Side-chain replacements in a minibinder against a Methylobacterium GAF domain protein

The target was a GAF domain-containing protein from Methylobacterium, possibly represented here by a single domain. Its site combined helix, strand and loop surfaces, with both nonpolar and charged side chains. All structures and binding effects described here were computed, not observed in experiments.

Target sequence: MDRSQVKLEEAHHRLLRVRSLDELVIVLRETARQIAGSDGIAVVLRDGAFCRYVAEDAVGPLWRGQRFPLEACISGWAMLNRQPAVVPDIERDPRVPAWAYKAASMRSLVMVPIGAPVPVAALGSYWCTFVEPDPDTVQRLQALADMATAALTRLHFAVA

Starting binder sequence: MVEYFKERGLSVEEMVEAFRRIRRSIFELLRRETGVDEEQREEHLRQAEEEVEFLRREWEALQ

The two are predicted to dock like this:
């Protein structure tokens, strides 16, 4: 079992035990980068008509604390379209505002929505190189998002 | 969400309420330090209610 899969199993065990949305975000921040094998990750929450970037783990600063209209960011696209976005070249993808990634030196990304059938969050993974993320990497990120979706549902069903 | 609730014999209203709780939980987390702007809260609720209709349609579509 490789290190990415071991980390995914760790994330699963921790997500089964989270007691709050804060704890869920922390698990994602602490595990997702190694699961993806990437140069950075960001956790995004839906704030009405905006995406709010609430956590990150990256080789350099990203957008933590900032918000963008859903229509102006790739995390919004993934949530509105209810599907992942795989972007091998950020500068050539019309869904991605190039200005947002210029200072961060990120060249490619995968954005997976959290919450189904209506996403309420997203997890982004970024690389400093032009890479087509391999199918196993996308599958691990999707699995993590599915585990996060299950935890989110449990947290708000169990209170009832 | 739809499959989760149907498999457990729960109602569509229980699913919709859980979705509303999720949206409220996110709204409250994000405003923990800044307080509540009533216009932002009303817009948040309006957006959430538009998506409730999609949830209800998904519920009806799944046997």
């Amino acid at each position: 079992m490789d290190r990415s899969q071991v980390k995914l199993e760790e994330a699963h065990h921790r997500l089964l035990r989270v007691r709050s949305l804060d704890e869920l975000v922390i698990v994602l921040r602490e595990t997702a980068r190694q699961i993806a094998g990437s140069d950075g990750i960001a956790v995004v929450l839906r704030d009405g008509a905006f995406c709010r970037y609430v956590a990150e783990d990256a080789v350099g600063p990203l957008w933590r604390g900032q918000r963008f209209p859903l229509e102006a960011c790739i995390s919004g696209w993934a949530m509105l379209n209810r599907q992942p976005a795989v972007v091998p070249d950020i500068e050539r993808d019309p869904r991605v505002p190039a200005w947002a990634y210029k200072a961060a030196s990120m060249r490619s990304l995968v954005m997976v929505p959290i919450g189904a059938p209506v996403p309420v969050a997203a997890l982004g993974s970024y690389w400093c190189t032009f890479v087509e993320p391999d199918p196993d990497t996308v599958q691990r990120l999707q699995a993590l998002a599915d585990m996060a979706t299950a935890a989110l549902t449990r947290l708000h069903f169990a209170v009832a | 969400m739809v499959e989760y609730f149907k498999e457990r014999g729960l109602s569509v209203e229980e699913m919709v309420e859980a979705f509303r709780r999720i949206r409220r939980s996110i709204f409250e987390l994000l405003r923990r330090e800044t307080g509540v702007d009533e216009e932002q809260r009303e817009e948040h609720l309006r957006q959430a209610e538009e998506e409730v209709e999609f949830l209800r349609r998904e519920w009806e579509a799944l046997q």

The binder had 63 residues and three helices. Each round applied one or more replacements to the parent, the best design up to that point, and compared the result with it.

1. The first round combined A18→S, Q47→R and L55→E. Binder A18 had grazed target H156, Q47 had rested against target G48, and L55 against target P117 and V118. Due to these replacements, the predicted interaction was severely undermined. No reliable binding arrangement emerged. A charge facing nonpolar P117 and V118 was one plausible cause, though it was not tested separately.

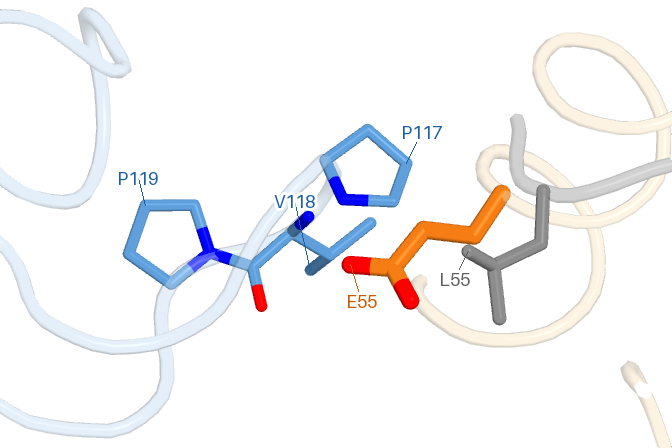
L55→E near target P117, V118 and P119, with the old side chain gray, the new one orange and target residues blue. Each close-up shows one of several predicted models, with close polar atoms joined by dashes; the description keeps to bonds found in a majority of the models.

2. R21→Y and R32→L replaced two helix 2 arginines. R21 had hydrogen-bonded to the backbone of target H156, and R32 had formed a salt bridge with target D22. The model suggested far lower affinity than before. It could not place the variant with confidence, perhaps because neither new side chain could reproduce arginine's polar contacts.

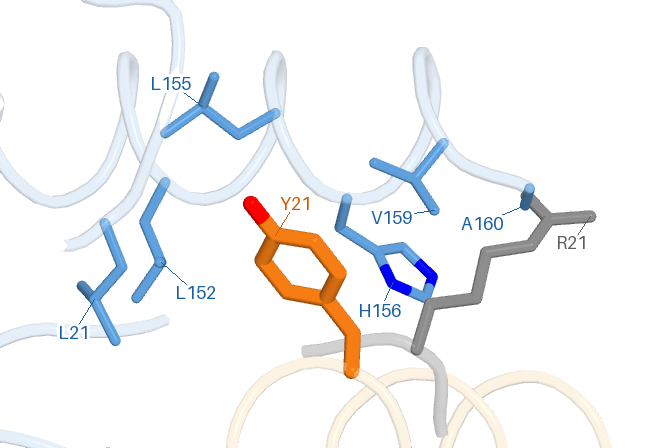
R21→Y near target L152, H156, V159 and A160.

3. E14→D shortened a helix 2 residue that had no stable target contact. With this replacement, predicted binding stayed about flat, and the parent was kept. D14 reached target F157 while binder R21 lost its backbone hydrogen bond, changes that may have offset each other.

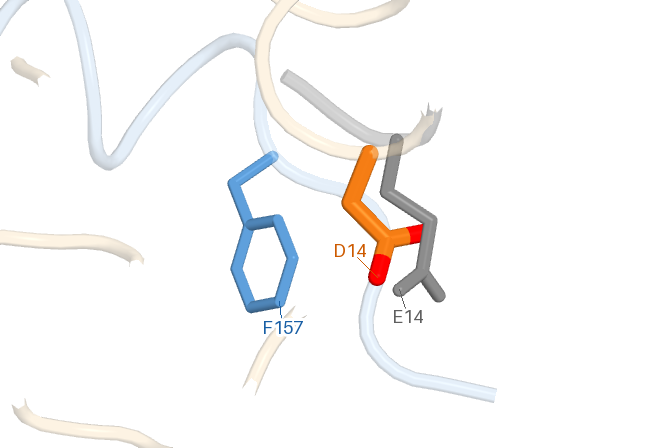
E14→D beside target F157.

4. T34→A trimmed another helix 2 residue without a lasting contact. The predicted interaction was essentially undisturbed, so the parent stood. A34 brushed target R52, and binder R31 lost its salt bridge to target D47 amid small packing changes. The threonine apparently contributed little.

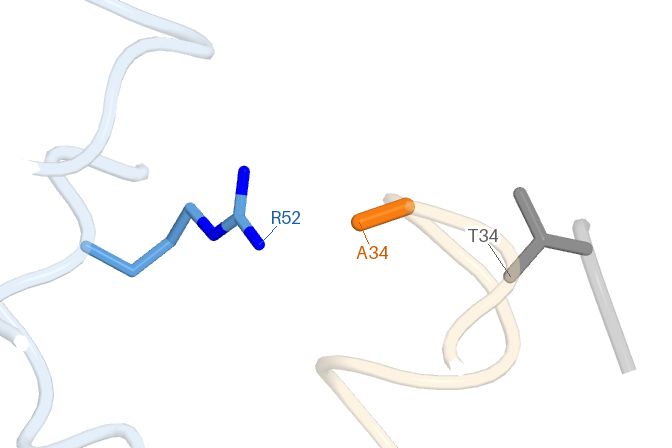
T34→A beside target R52.

5. F5→H and E58→R altered helices 1 and 3, where F5 had lain against target F157 and E58 against target P117. The model put affinity far below the parent's and found no dependable docking position. A more polar ring may have suited F157 poorly, but the charge reversal could also have been responsible.

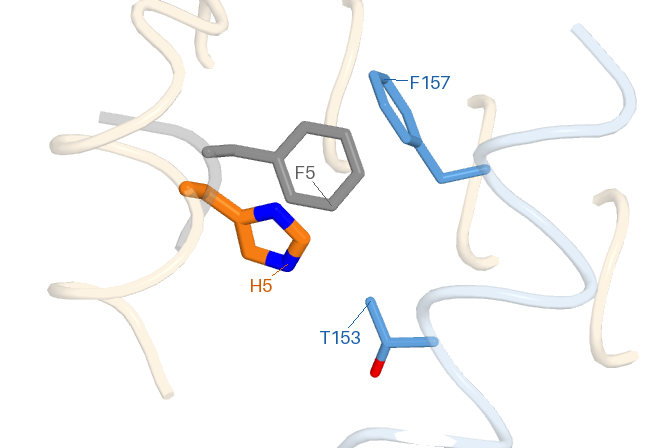
F5→H near target T153 and F157.

6. L10→R changed a loop residue touching target F157, and S25→D a helix 2 residue hydrogen-bonded to target H156. With both applied, predicted binding went up, and this design became the parent. Both new residues kept those contacts, and binder R8 joined in against F157, although binder R31 lost its salt bridge. Aspartate can accept a strong hydrogen bond from histidine, and arginine can lie flat on an aromatic ring, so either might have helped.

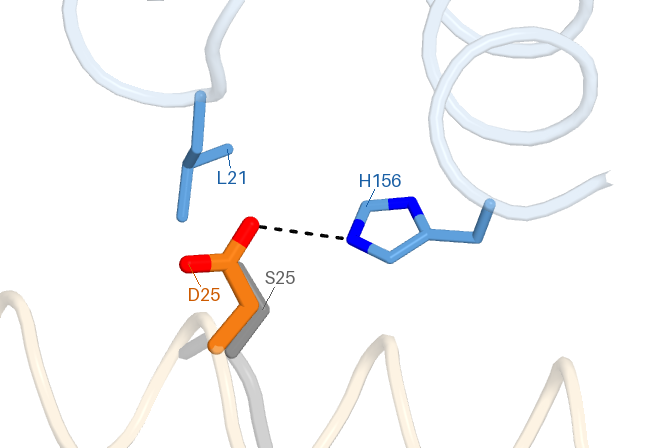
S25→D near target L21 and H156.

7. Y4→E replaced a helix 1 ring that had packed against target T153 and F157. Due to this replacement, the modelled interaction was greatly weakened. E4 made no persistent contact, binder R8 left F157, and binder M1 lost its backbone hydrogen bond to target A116. The tyrosine probably helped hold the binder's N-terminal end in place.

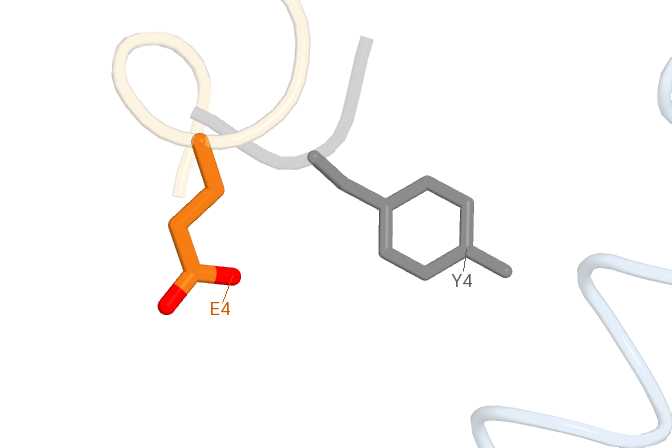
Y4→E, with no target residue close enough to be drawn.

8. Q40→R and L55→N both fell in helix 3. Q40 had skimmed target R67, while L55 had covered target P117 and V118. The model suggested much lower affinity and gave no trustworthy complex. As in round 1, position 55 had become polar, but repulsion between the new arginine and R67 was another possible explanation.

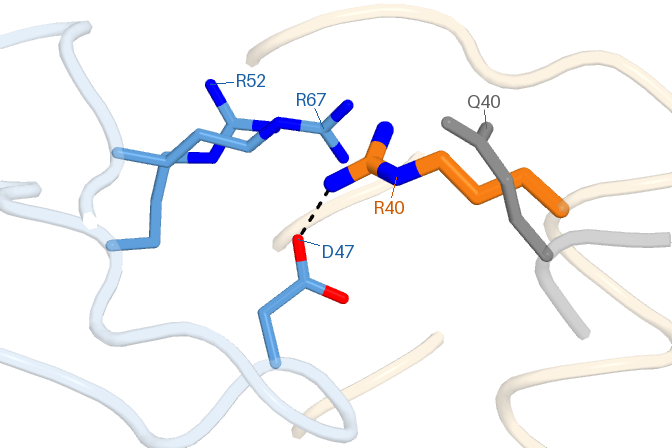
Q40→R near target D47, R52 and R67.

9. This round joined F5→R, R10→Y and H44→Y. F5 and R10 had contacted target F157, and H44 had hydrogen-bonded to the backbone of target G48. Predicted binding dropped steeply. The binder shifted, with Y10 still on F157, Y44 against target D47, and R5 lacking a regular partner. Binder Y4 also left F157, suggesting that disruption of helix 1 contributed.

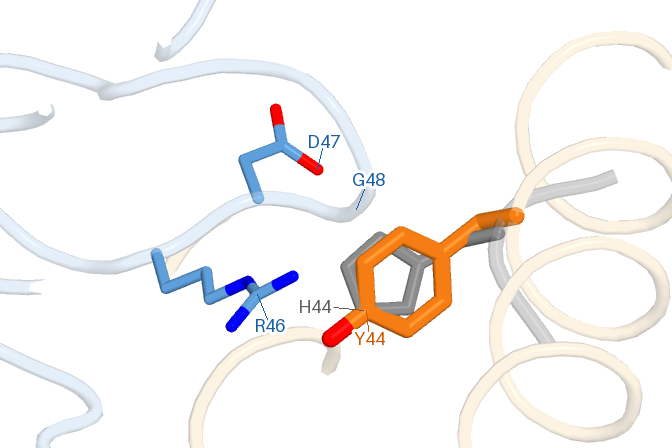
H44→Y near target R46, D47 and G48.

10. R10→M was paired with F19→Q. R10 had touched target F157, and F19, in helix 2, had leaned on target V118 and V120. Together they badly undermined the predicted interaction. M10 stayed on F157, but Q19 made only glancing contacts, and binder Y4 lost its packing. A polar amide was probably a poor match for the valines, though its effect was not isolated.

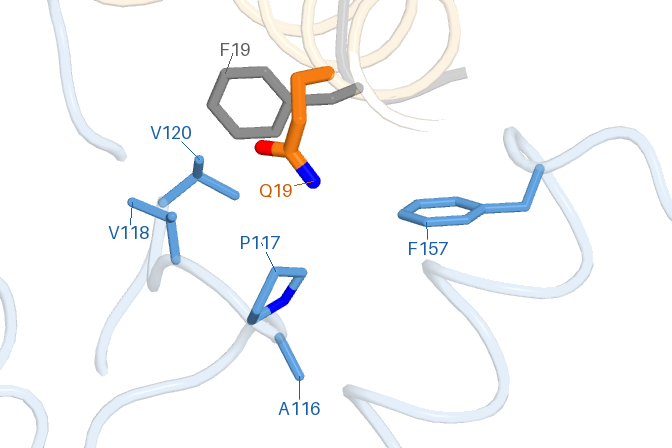
F19→Q near target P117, V118, V120 and F157.

11. H44→F removed the helix 3 histidine that bonded to the backbone of target G48. The model left affinity roughly where it was, and the replacement was not retained. F44 settled against target D47 and G48, and binder R31 regained its salt bridge with D47 while binder E33 lost one with target R64. The new contacts may have compensated for those lost.

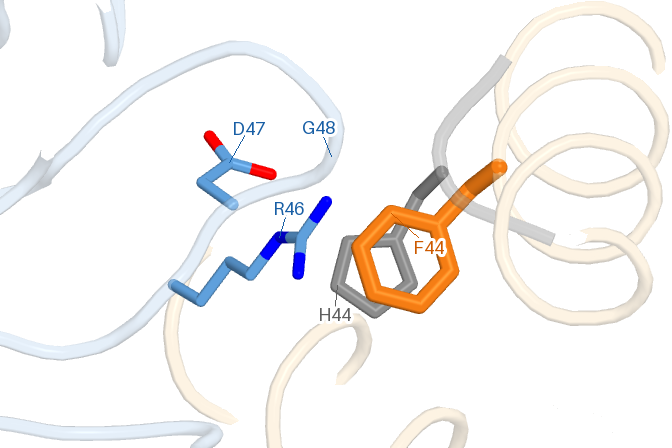
H44→F near target R46, D47 and G48.

12. F5→I put a branched aliphatic side chain in place of the ring on target F157. Once it was applied, computed binding fell sharply. I5 touched target T153 instead, the binder shifted, and its Y4 and R8 both left F157. This single replacement suggested that position 5 needed the shape of phenylalanine, beyond its nonpolar character.

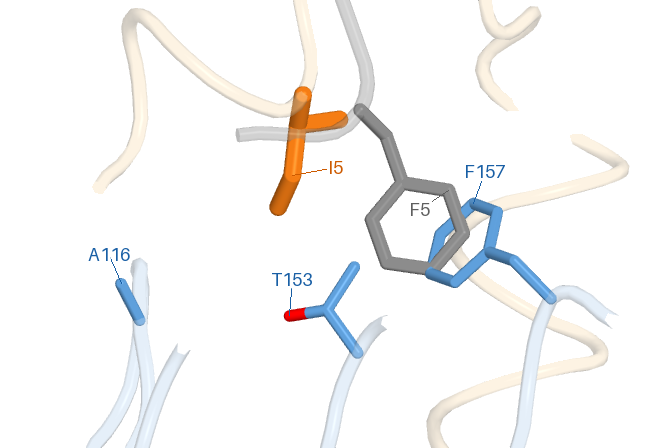
F5→I near target A116, T153 and F157.

13. R10→M, Q40→K and Q47→N were made together. R10 had rested on target F157, Q40 had grazed target R67, and Q47 had hydrogen-bonded to target R46 and touched target G48. The predicted interaction was much weaker. M10 kept its contact, but K40 sat near the positive charges of target R52 and R67, and the shorter N47 lost the hydrogen bond. Repulsion and reduced reach were both plausible costs.

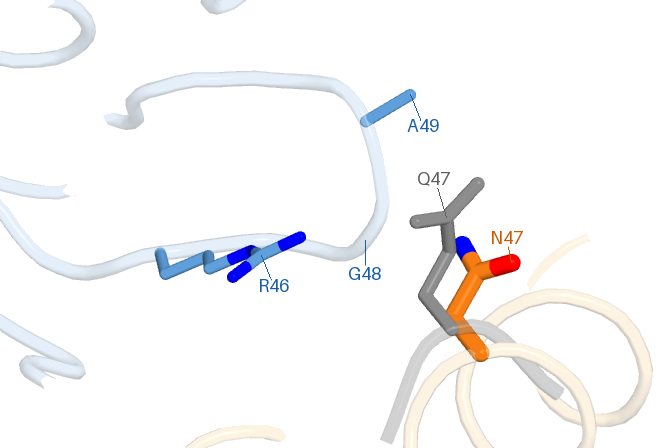
Q47→N near target R46, G48 and A49.

14. E33→H replaced a helix 2 glutamate that had formed a salt bridge with target R64. The model suggested about the same affinity, and the parent remained. H33 found no consistent partner, which implied that the bridge had added little.

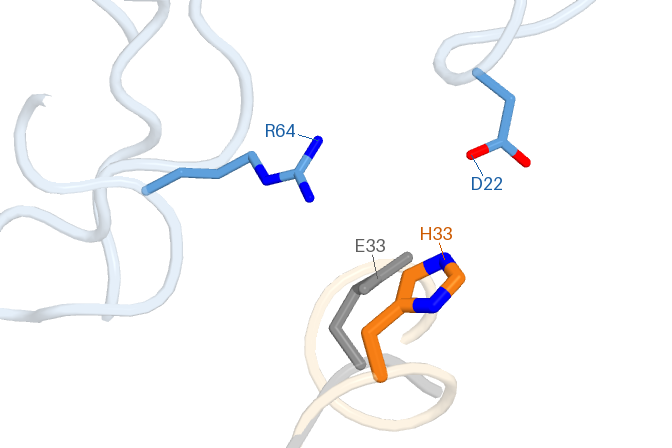
E33→H near target D22 and R64.

15. R10→P, R21→E and F54→Y came next. R10 had met target F157, R21 had bonded to the backbone of target H156, and F54 had packed against target R82, P117 and V118. With these applied, predicted binding went far down, and no convincing arrangement was found. Proline may have distorted the loop, glutamate could not donate arginine's hydrogen bond, and the added hydroxyl may have fitted poorly. The causes could not be separated.

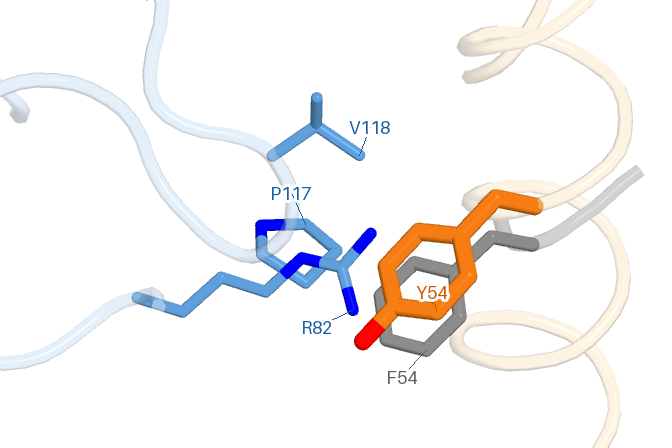
F54→Y near target R82, P117 and V118.

16. R23→A truncated a helix 2 arginine that had touched target V120 and lain close to target R46. Due to this replacement, the predicted interaction was reinforced, and the variant became the parent. A23 made no steady contact, but binder E51, which had paired with R46 in the starting design, gained a salt bridge to target R82. Relief of repulsion with R46 probably outweighed the lost packing.

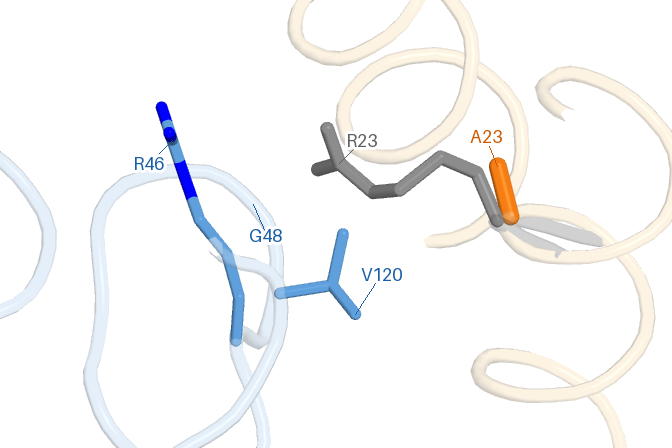
R23→A near target R46, G48 and V120.

17. Q40→H was combined with H44→F. Q40 had lightly touched target R67, and H44 had bonded to the backbone of target G48. The model placed affinity far lower than before. H40 still only brushed R67, and F44 lay against target D47. Since H44→F alone had been tolerated in an earlier parent, the lost hydrogen bond did not readily explain so large a fall.

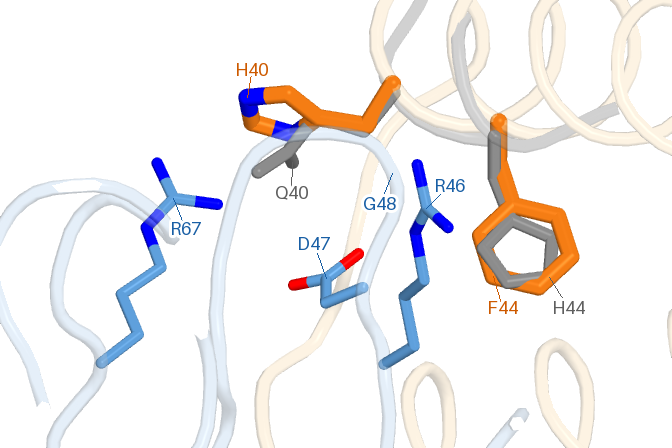
H44→F and Q40→H near target R46, D47, G48 and R67.

18. E39→A, at a helix 3 position with no regular target contact, accompanied Q40→H beside target R67 and H44→F beside target G48. Predicted binding again fell far below the parent's. This time the binder could not be reliably positioned, leaving no contacts to explain the result. Removing the glutamate had not rescued the pair.

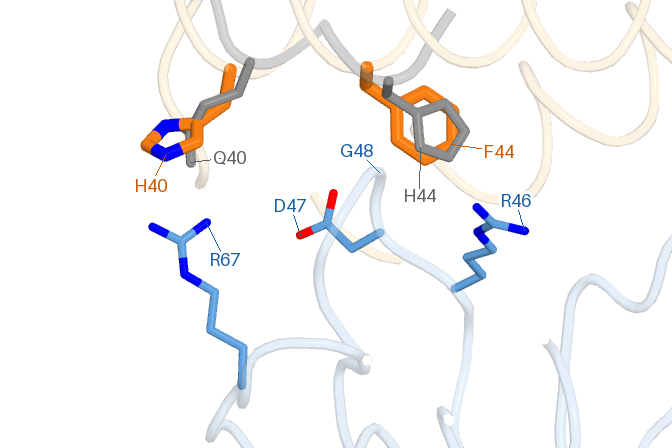
H44→F and Q40→H in the variant carrying E39→A, near target D47, G48 and R67.

19. E14→D, Q40→H and L62→A were applied together. Neither E14 nor L62 had made a stable contact, and Q40 had grazed target R67. The predicted interaction was strengthened, and all three were kept. D14 and A62 stayed free of steady contacts, while H40 hydrogen-bonded to target D47 and binder H44 kept its bond to target G48. The new bond may have helped, but no variant tested Q40→H alone.

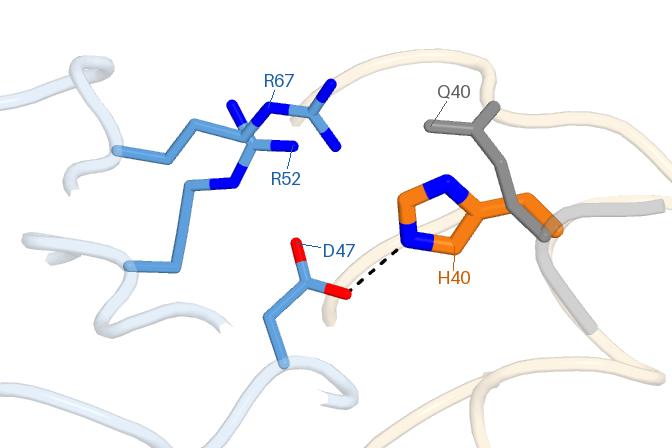
Q40→H near target D47, R52 and R67.

The best design was that of round 19, carrying L10→R, E14→D, R23→A, S25→D, Q40→H and L62→A. Its interface was modelled with confidence, and it was predicted to bind far better than the starting design.

Final binder sequence: MVEYFKERGRSVEDMVEAFRRIARDIFELLRRETGVDEEHREEHLRQAEEEVEFLRREWEAAQ

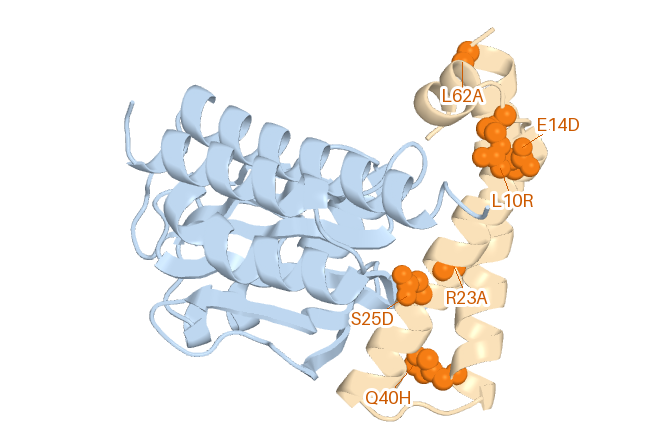
The final complex, with the target pale blue, the binder pale orange and side chains that differ from the start as orange spheres.

For this target, the predictions favored aromatic residues at binder positions 4 and 5, against target F157, where single replacements gave the clearest evidence. They also favored nonpolar cover for target P117, V118 and V120 from binder F19, F54 and L55, although these were changed only in combinations. Binder I22, I26 and L29 packed against nonpolar target residues such as L21, L45 and L152, but were never varied.

Among the remaining contacts, the favored design placed binder R10 on target F157, R21 and D25 at target H156, and R32 opposite target D22. In helix 3, it offered H40 to target D47, H44 to the backbone of target G48, and E51 to target R46 and R82. The individual value of most of these remained uncertain, and binder positions 14, 33 and 34 tolerated the changes tried.

The predictions favored a small, neutral residue over arginine at binder position 23, near target R46. On weaker evidence from combined replacements, they argued against positive charge at position 40, polar side chains at 19 or 55, and H40 together with F44.